# Reading an antibody interface on a VOC domain protein

The target is a VOC domain-containing protein. The site is an exposed loop and nearby strands, rich in tyrosines and acidic side chains.

Target sequence: MHQHGKINYVEFPARDLIATKSFFSEAFGWTFTDYGPDYTAFSDEGLDGGFYRADMHSEPSKGAALIVFYSESLEQTEINVRQTGGKIVQAIFDFPGGRRFHFVEPSGNEFAVWSDK

Starting antibody Fv: VH: QVQLVQSGGGVVQPRRSLRLSCAASGFTFSDYGMHWVRQAPGKGLEWVAVISFDGSKKYYADSVKGRFTVSRDNSKNTLYLQMNSLRAEDTSVYYCARAPPFPGRHFPFGPGPDTWGQGTLVTVSS VL: QPVLTQPPSASGSPGQRVTISCSGSSSSFRNTPVNWYQQLPGTAPKLLIYSNNKRPSGVPDRFSGSKSGTSASLAISGLQSEDEAVYYCAAYDSSGSSPLVFGGGTKLTVL

The predicted pose of the binder on its target:
Amino acid sequence: MHQHGKINYVEFPARDLIATKSFFSEAFGWTFTDYGPDYTAFSDEGLDGGFYRADMHSEPSKGAALIVFYSESLEQTEINVRQTGGKIVQAIFDFPGGRRFHFVEPSGNEFAVWSDK
Amino acid sequence: QVQLVQSGGGVVQPRRSLRLSCAASGFTFSDYGMHWVRQAPGKGLEWVAVISFDGSKKYYADSVKGRFTVSRDNSKNTLYLQMNSLRAEDTSVYYCARAPPFPGRHFPFGPGPDTWGQGTLVTVSS
Amino acid sequence: QPVLTQPPSASGSPGQRVTISCSGSSSSFRNTPVNWYQQLPGTAPKLLIYSNNKRPSGVPDRFSGSKSGTSASLAISGLQSEDEAVYYCAAYDSSGSSPLVFGGGTKLTVL
Repeated sequence: MHQHGKINYVEFPARDLIATKSFFSEAFGWTFTDYGPDYTAFSDEGLDGGFYRADMHSEPSKGAALIVFYSESLEQTEINVRQTGGKIVQAIFDFPGGRRFHFVEPSGNEFAVWSDK
Repeated sequence: QVQLVQSGGGVVQPRRSLRLSCAASGFTFSDYGMHWVRQAPGKGLEWVAVISFDGSKKYYADSVKGRFTVSRDNSKNTLYLQMNSLRAEDTSVYYCARAPPFPGRHFPFGPGPDTWGQGTLVTVSS
Repeated sequence: QPVLTQPPSASGSPGQRVTISCSGSSSSFRNTPVNWYQQLPGTAPKLLIYSNNKRPSGVPDRFSGSKSGTSASLAISGLQSEDEAVYYCAAYDSSGSSPLVFGGGTKLTVL
């Protein structure tokens, strides 16, 4: 459902679309809609978006937006990320209001997960 | 009203060329990807070509690759299909069709067609 | 090459419900959205269903679509004589050079 003036869609590059799809499906339960061999979309995961085949990656330290997931069980989510092909690049740390870790998925895009639990 | 009005069909000999036109009105043509789809007499639909909203990306069915060229002129709201080296098996009604906008920049063709032109018959005959 | 398989024909009487199937030959169709098109005799195709189960404005709600795995279905309830047409499914080909593939079409006869 589209709402005027709200963030509606995000896109990420992925050098390995198959591995990226497998990672998000296994770690976060995402489902994908394929539009040919070089594009896949996800929806109803807080925001709609897509991955497109390209030899580049999203790097927040270079100005890319950081997408942050919420988890009620941060340590379990960190385990799931490790077990499904993600790499932890910042271990769980505290901040006022919660905890967070950062990971890189198989195509090199960086994301984070936070919890208030 | 969204309209796609086609022209340029006819009877042509094998190995000759023909250019089809599809004039768009009632929508912002430059926001939409466009398809060509054909239908041989008594047969089903066969996808032919697609062109992105800005013309920067084009894809072709294997059966026409190297012989057909899709193009668009966004200033004239017109889609074209240049058909070269025509063969008897190219005999079909050719439809242009509009794809609705897709929010992703990196899939510029949009979802499958939502509005179709009236069709233009091309007959390739000796 | 991916193939979308439809029965060549279907029939029903006015007021009845009829379904038309569309089966993908490849597991890649499991995650690919399916559109349905209606082609009345002598006319261009018209979009009937998009994204598996959504109706564009102006399409009556007696037309519905569904998809499970590599199989999609178009259902027409309250069948009317004007529904006599050829119905095509279509989907993107995630494994080939053709971004759009059509099924062979199903000719619906209203008895």

Numbering runs sequentially along each chain. Every structure and binding effect here comes from computer prediction, not experiment.

At the start, the heavy chain's CDR-H3 meets target Y9, E11, Y35, Y39 and Y52, while the light chain's CDR-L1 and CDR-L3 follow the target loop from T33 to G36. Each variant is compared with the parent, the best design so far.

## CDR-H3 and its light-chain neighbours

What verdict would you give heavy-chain G104W with light-chain Y92L?

Prediction: Unfavourable; binding goes down. In the parent, heavy-chain G104 grazes target Y9, E11 and Y39, and light-chain Y92 rests against target Y35. The variant has no reliable pose, so crowding by tryptophan and the loss of an aromatic partner are only possibilities.

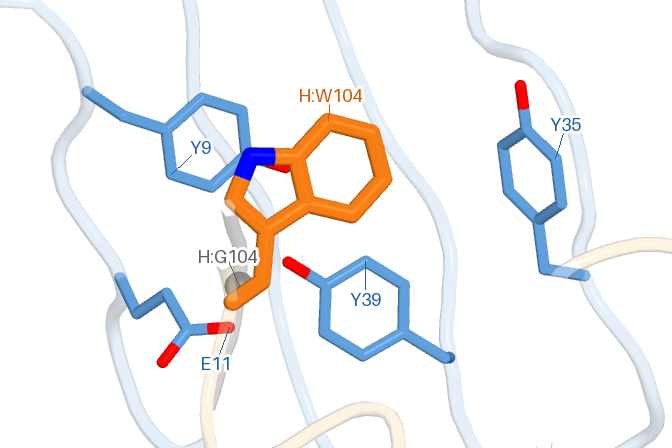
Heavy-chain G104W near target Y9, E11, Y35 and Y39, with the old side chain gray, the new one orange and target residues blue. Here and below, any dashes link polar atoms that lie close in one sampled model; only those that persist from model to model count as bonds in the text.

Does heavy-chain R105Y with light-chain S98M sacrifice binding strength?

Prediction: No, strength improves. In CDR-L3, methionine reaches target P37, where serine had no stable contact, and its flexible, nonpolar chain plausibly suits the proline ring. Heavy-chain position 105 keeps its backbone hydrogen bond to target E11, while heavy-chain F102 leaves target Y9. Either mutation could supply the gain, and both enter the parent.

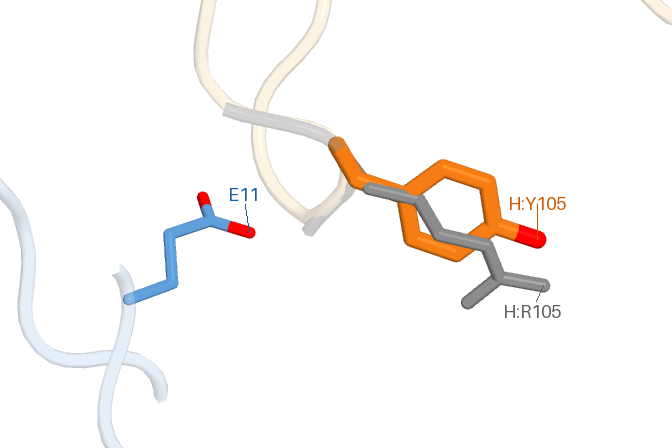
Heavy-chain R105Y beside target E11.

Is complex formation favoured or disfavoured by light-chain P33S with Y92F?

Prediction: Neither; formation is about the same. Light-chain F92 still packs against target Y35, suggesting the hydroxyl is dispensable. In CDR-L1, serine only brushes target T33, where proline lay against T33 and Y35. Light-chain S94 gains target D34 as light-chain M98 loses target P37. The parent stays.

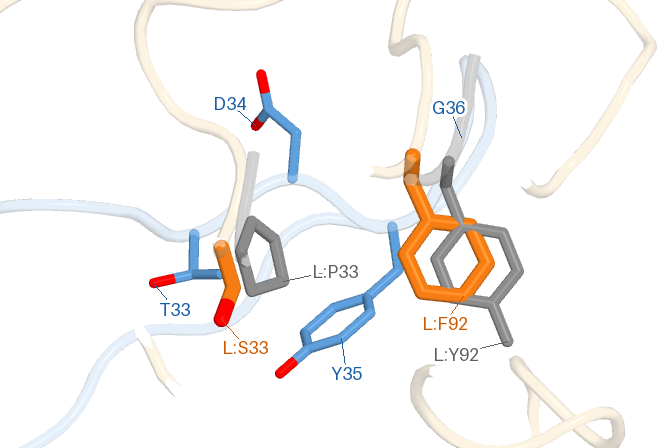
Light-chain Y92F and P33S with target T33, D34, Y35 and G36.

What's the binding verdict on heavy-chain Y105D with light-chain N31H?

Prediction: Unfavourable; binding is weaker. Both backbone hydrogen bonds survive, from heavy-chain position 105 to target E11 and from light-chain position 31 to target D34. Light-chain M98, however, loses target P37. Aspartate may be unwelcome near the acidic target E11, though histidine could also contribute.

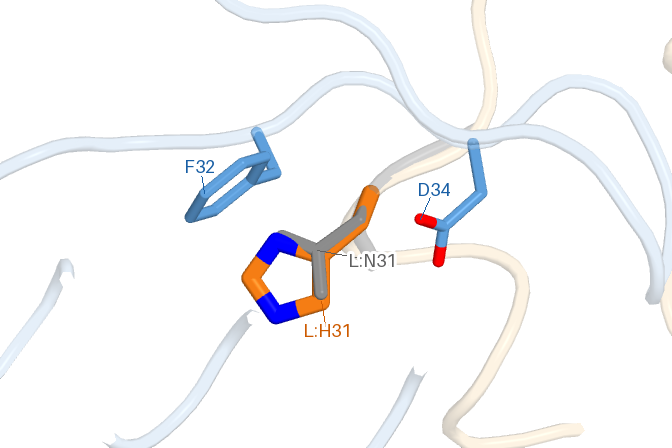
Light-chain N31H near target F32 and D34.

## The CDR-H3 rings

What verdict would you give heavy-chain H106Y with F107Y?

Prediction: Unfavourable; binding drops sharply. Heavy-chain H106 hydrogen-bonds to target E11 through both backbone and side chain. Tyrosine loses those bonds, though it still lies against target Y39 and Y52. Heavy-chain Y107 keeps phenylalanine's contacts with target Y35 and Y39, while light-chain M98 loses target P37. The missing E11 bonds are a likely cause, but the added hydroxyl at 107 may matter too.

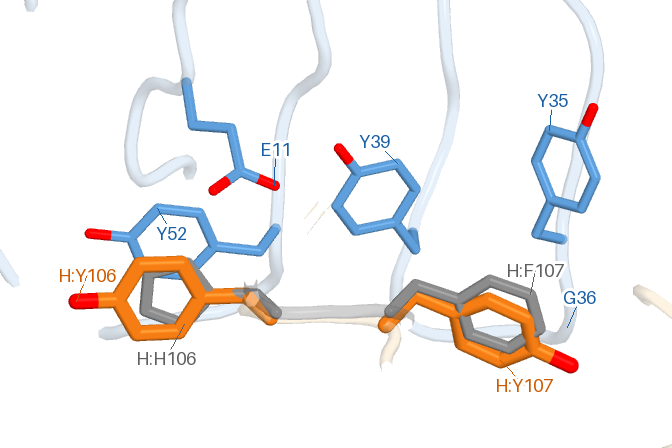
Heavy-chain H106Y and F107Y among target E11, Y35, G36, Y39 and Y52.

Does heavy-chain Y105D with F107I sacrifice binding strength?

Prediction: Yes, strength falls. The backbone bond to target E11 persists, isoleucine still meets target Y35 and Y39, and heavy-chain F102 regains target Y9. These contacts don't explain the decline. Charge repulsion is again possible, as is a poorer fit of a branched side chain against flat rings.

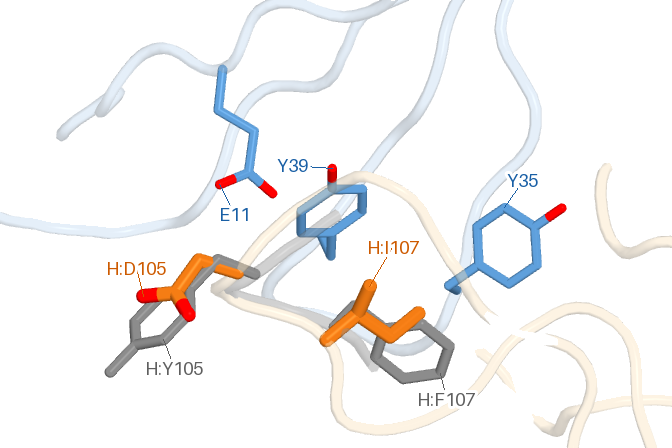
Heavy-chain F107I and Y105D with target E11, Y35 and Y39.

Is complex formation favoured or disfavoured by heavy-chain F102V with light-chain G96F?

Prediction: Strongly disfavoured. Heavy-chain F102 nestles against target Y35 and Y39 in the parent, and light-chain G96 skims target P37. No dependable pose emerges for the variant. Valine may be too short to replace the ring, or the new phenylalanine too bulky for CDR-L3.

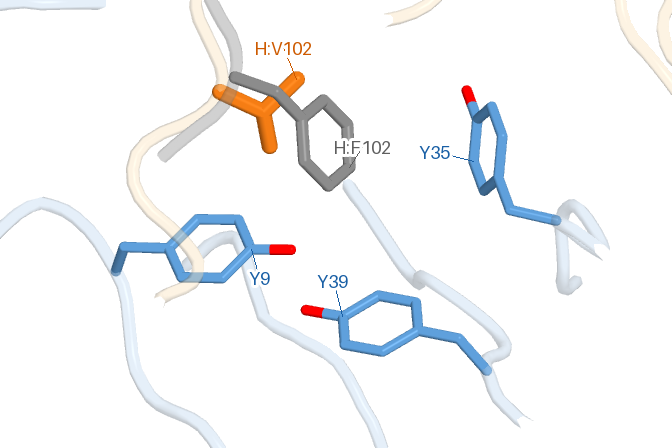
Heavy-chain F102V near target Y9, Y35 and Y39.

## The light-chain rim and the tyrosine patch

What's the binding verdict on light-chain R30G with T32S?

Prediction: Favourable; binding is stronger. Light-chain position 30 has no lasting target contact before or after, and serine at 32 grazes target D34 just as threonine did. The new packing is elsewhere, between light-chain S94 and target D34. Smaller CDR-L1 residues may let the loops settle, an indirect effect the contacts cannot confirm. Both mutations carry forward.

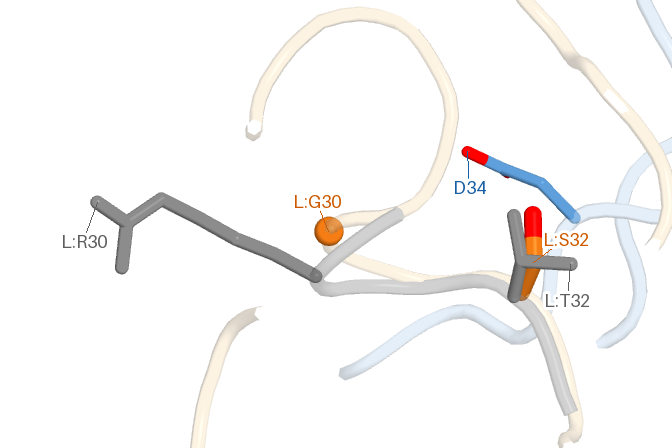
Light-chain T32S and R30G near target D34.

What verdict would you give heavy-chain H106R with F107Y?

Prediction: Unfavourable; binding falls steeply. The parent's two rings cover target Y35, Y39 and Y52, with heavy-chain H106 also bonding to target E11 through its backbone. The variant cannot be placed with confidence. Arginine might seem a natural partner for glutamate, but histidine's compact shape may matter more. With F107Y present again, neither mutation is isolated.

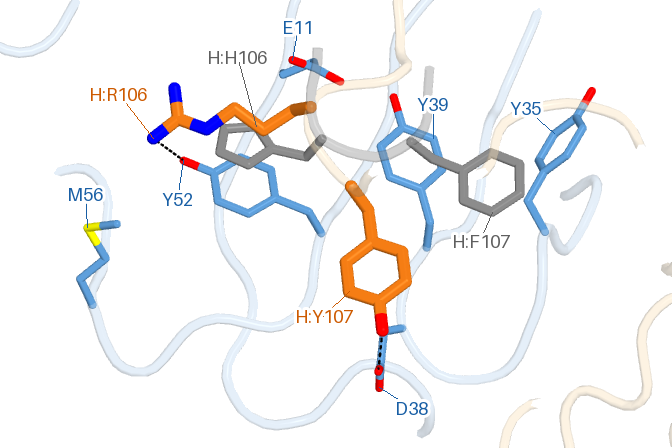
Heavy-chain H106R and F107Y with target E11, Y35, D38, Y39, Y52 and M56.

Does light-chain P33V with P99S sacrifice binding strength?

Prediction: No, it gets stronger. Valine keeps proline's packing against target T33 but gives up Y35, while light-chain position 99 has no persistent contact either way. The contacts leave the gain unexplained, although removing prolines could relax CDR-L1 and CDR-L3. This pair joins the parent.

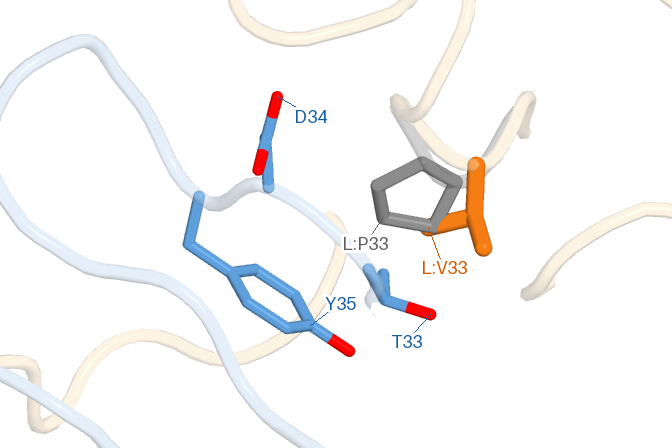
Light-chain P33V beside target T33, D34 and Y35.

Is complex formation favoured or disfavoured by light-chain D93E with G96E?

Prediction: Neither; there is no real change. Before and after, light-chain position 93 only skims target G36 and P37, and position 96 skims P37, so there may be room for glutamates. Light-chain S94 picks up target G36, while heavy-chain F102 loses target Y39 and light-chain M98 loses target P37. The parent is kept.

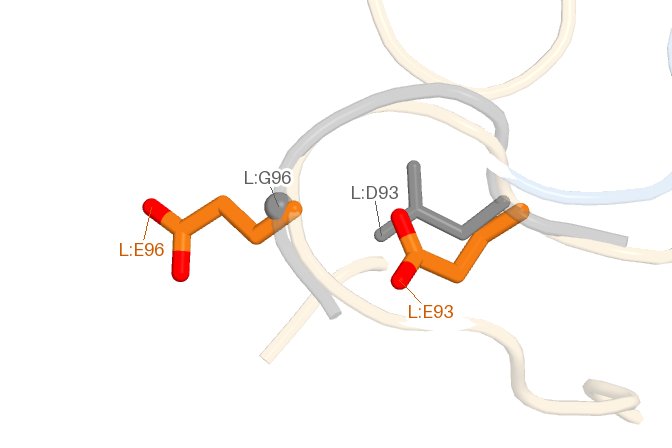
Light-chain D93E and G96E, with no target residue close enough to draw.

What's the binding verdict on heavy-chain F107E with light-chain Y92D?

Prediction: Unfavourable; binding is much weaker. Glutamate still lies against target Y35 and Y39, but aspartate only brushes target D34, Y35 and G36, losing tyrosine's packing on Y35. Light-chain V33 loses target T33, and light-chain S94 gains target G36. Two carboxylates probably make poor substitutes for rings here, since burying charge is costly.

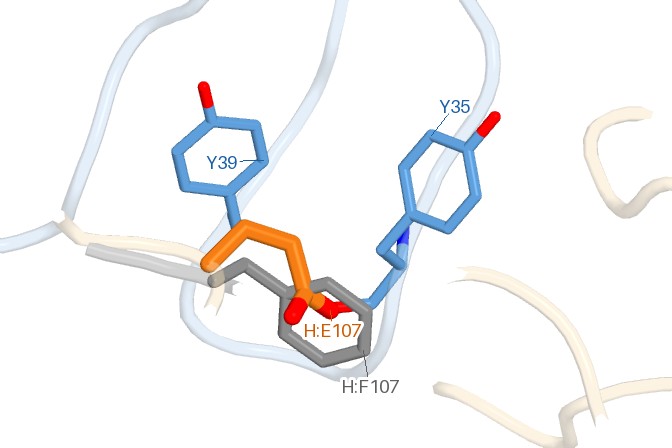
Heavy-chain F107E against target Y35 and Y39.

## Both chains along the target loop

What verdict would you give heavy-chain G110I with light-chain N31T?

Prediction: Unfavourable; binding drops a long way. The pose shifts, and light-chain position 31 moves its backbone bond and packing from target D34 to G36. Isoleucine loses glycine's slight touch on target Y35. Heavy-chain F102 and P108 gain tyrosine contacts, but light-chain Y92, S94 and M98 lose their target partners. Either branched side chain might disturb its loop and displace the antibody.

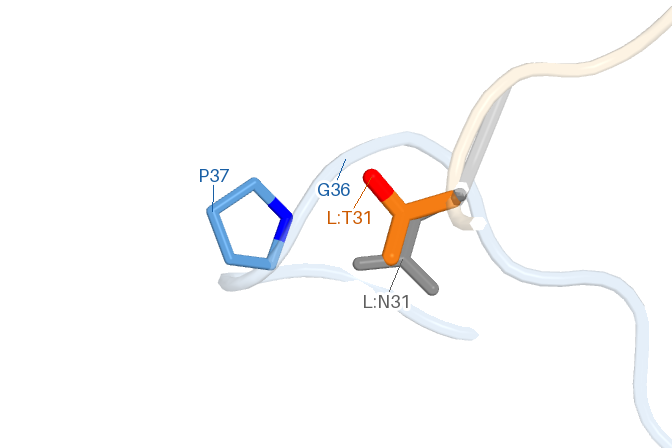
Light-chain N31T near target G36 and P37, with the old binder laid onto the new pose.

Does heavy-chain F107V with light-chain N31I sacrifice binding strength?

Prediction: Yes, severely. The mutations replace a ring that packs against target Y35 and Y39 and an asparagine that sits against target D34, bonded backbone to backbone. The variant's pose is too uncertain to read, though disturbing both chains' footholds could account for the loss.

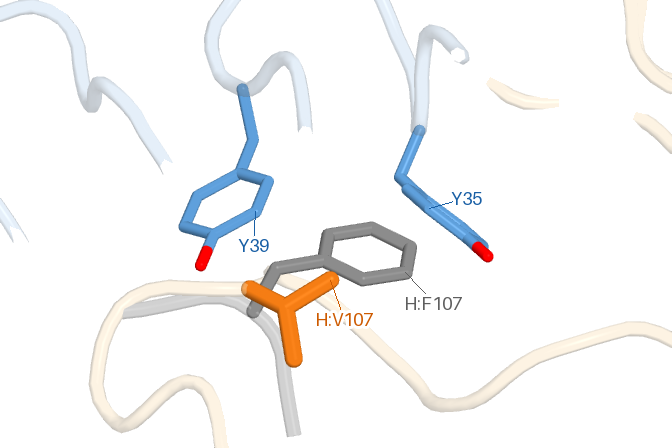
Heavy-chain F107V near target Y35 and Y39.

Is complex formation favoured or disfavoured by heavy-chain F107Q with light-chain Y92G?

Prediction: Heavily disfavoured. Glutamine stays against target Y35 and Y39 and adds a hydrogen bond to the Y35 backbone, while light-chain M98 gains target G36. Glycine, however, loses tyrosine's hold on target Y35. The new contacts apparently cannot repay the removal of two aromatic rings.

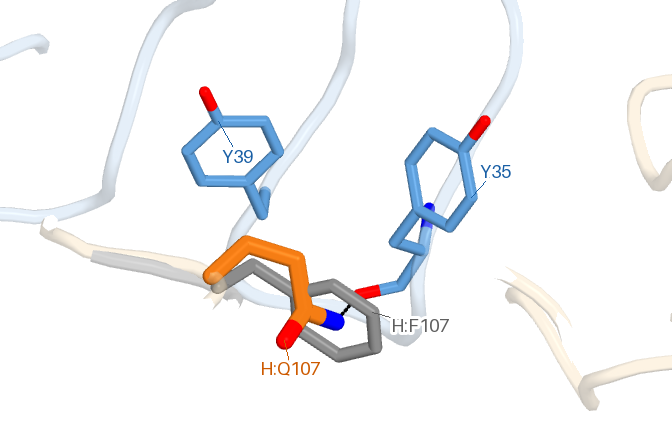
Heavy-chain F107Q with target Y35 and Y39.

What's the binding verdict on heavy-chain Y105N with light-chain S32R?

Prediction: Unfavourable; binding is far weaker. Asparagine keeps the backbone bond to target E11. Arginine only grazes target T33 and D34, forming no salt bridge. Light-chain V33 gains target Y35, but light-chain N31 stops packing against target D34. Asparagine is neutral, so charge repulsion cannot explain every decline involving heavy-chain position 105. Losing the ring may matter, or arginine may unsettle CDR-L1.

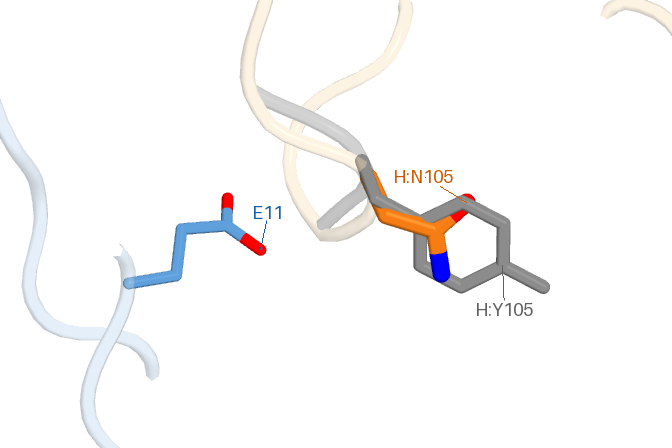
Heavy-chain Y105N beside target E11.

## What this target wants

The best design combines heavy-chain R105Y with light-chain R30G, T32S, P33V, S98M and P99S. Its predicted binding is far better than the start's, with moderate confidence in the modelled interface.

Final sequences: VH: QVQLVQSGGGVVQPRRSLRLSCAASGFTFSDYGMHWVRQAPGKGLEWVAVISFDGSKKYYADSVKGRFTVSRDNSKNTLYLQMNSLRAEDTSVYYCARAPPFPGYHFPFGPGPDTWGQGTLVTVSS VL: QPVLTQPPSASGSPGQRVTISCSGSSSSFGNSVVNWYQQLPGTAPKLLIYSNNKRPSGVPDRFSGSKSGTSASLAISGLQSEDEAVYYCAAYDSSGSMSLVFGGGTKLTVL

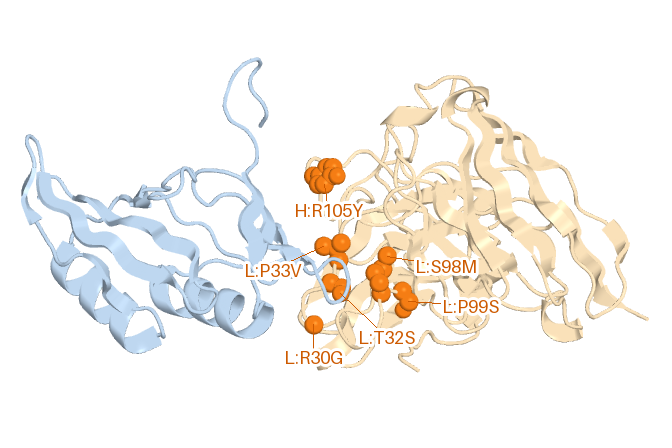
The whole final complex, with the target pale blue, the binder pale orange and side chains that differ from the start as orange spheres.

Because mutations come in pairs, preferences at single positions remain inferences. The predictions favour aromatic rings around target Y35 and Y39: phenylalanine at heavy-chain 102 and 107, and tyrosine or phenylalanine at light-chain 92. They favour histidine at heavy-chain 106, bonding to target E11 and packing against Y39 and Y52, with tyrosine beside it at 105.

Along the target loop, they favour light-chain N31 against target D34, small residues at light-chain 30 and 32, valine at 33 against target T33, methionine at 98 against target P37, and serine at 99.

They argue against swapping the central rings for small, branched or charged side chains, replacing heavy-chain F107 even with tyrosine, or adding bulk at heavy-chain G104 and G110. Keeping a backbone hydrogen bond, or gaining a contact, is not enough to preserve predicted binding.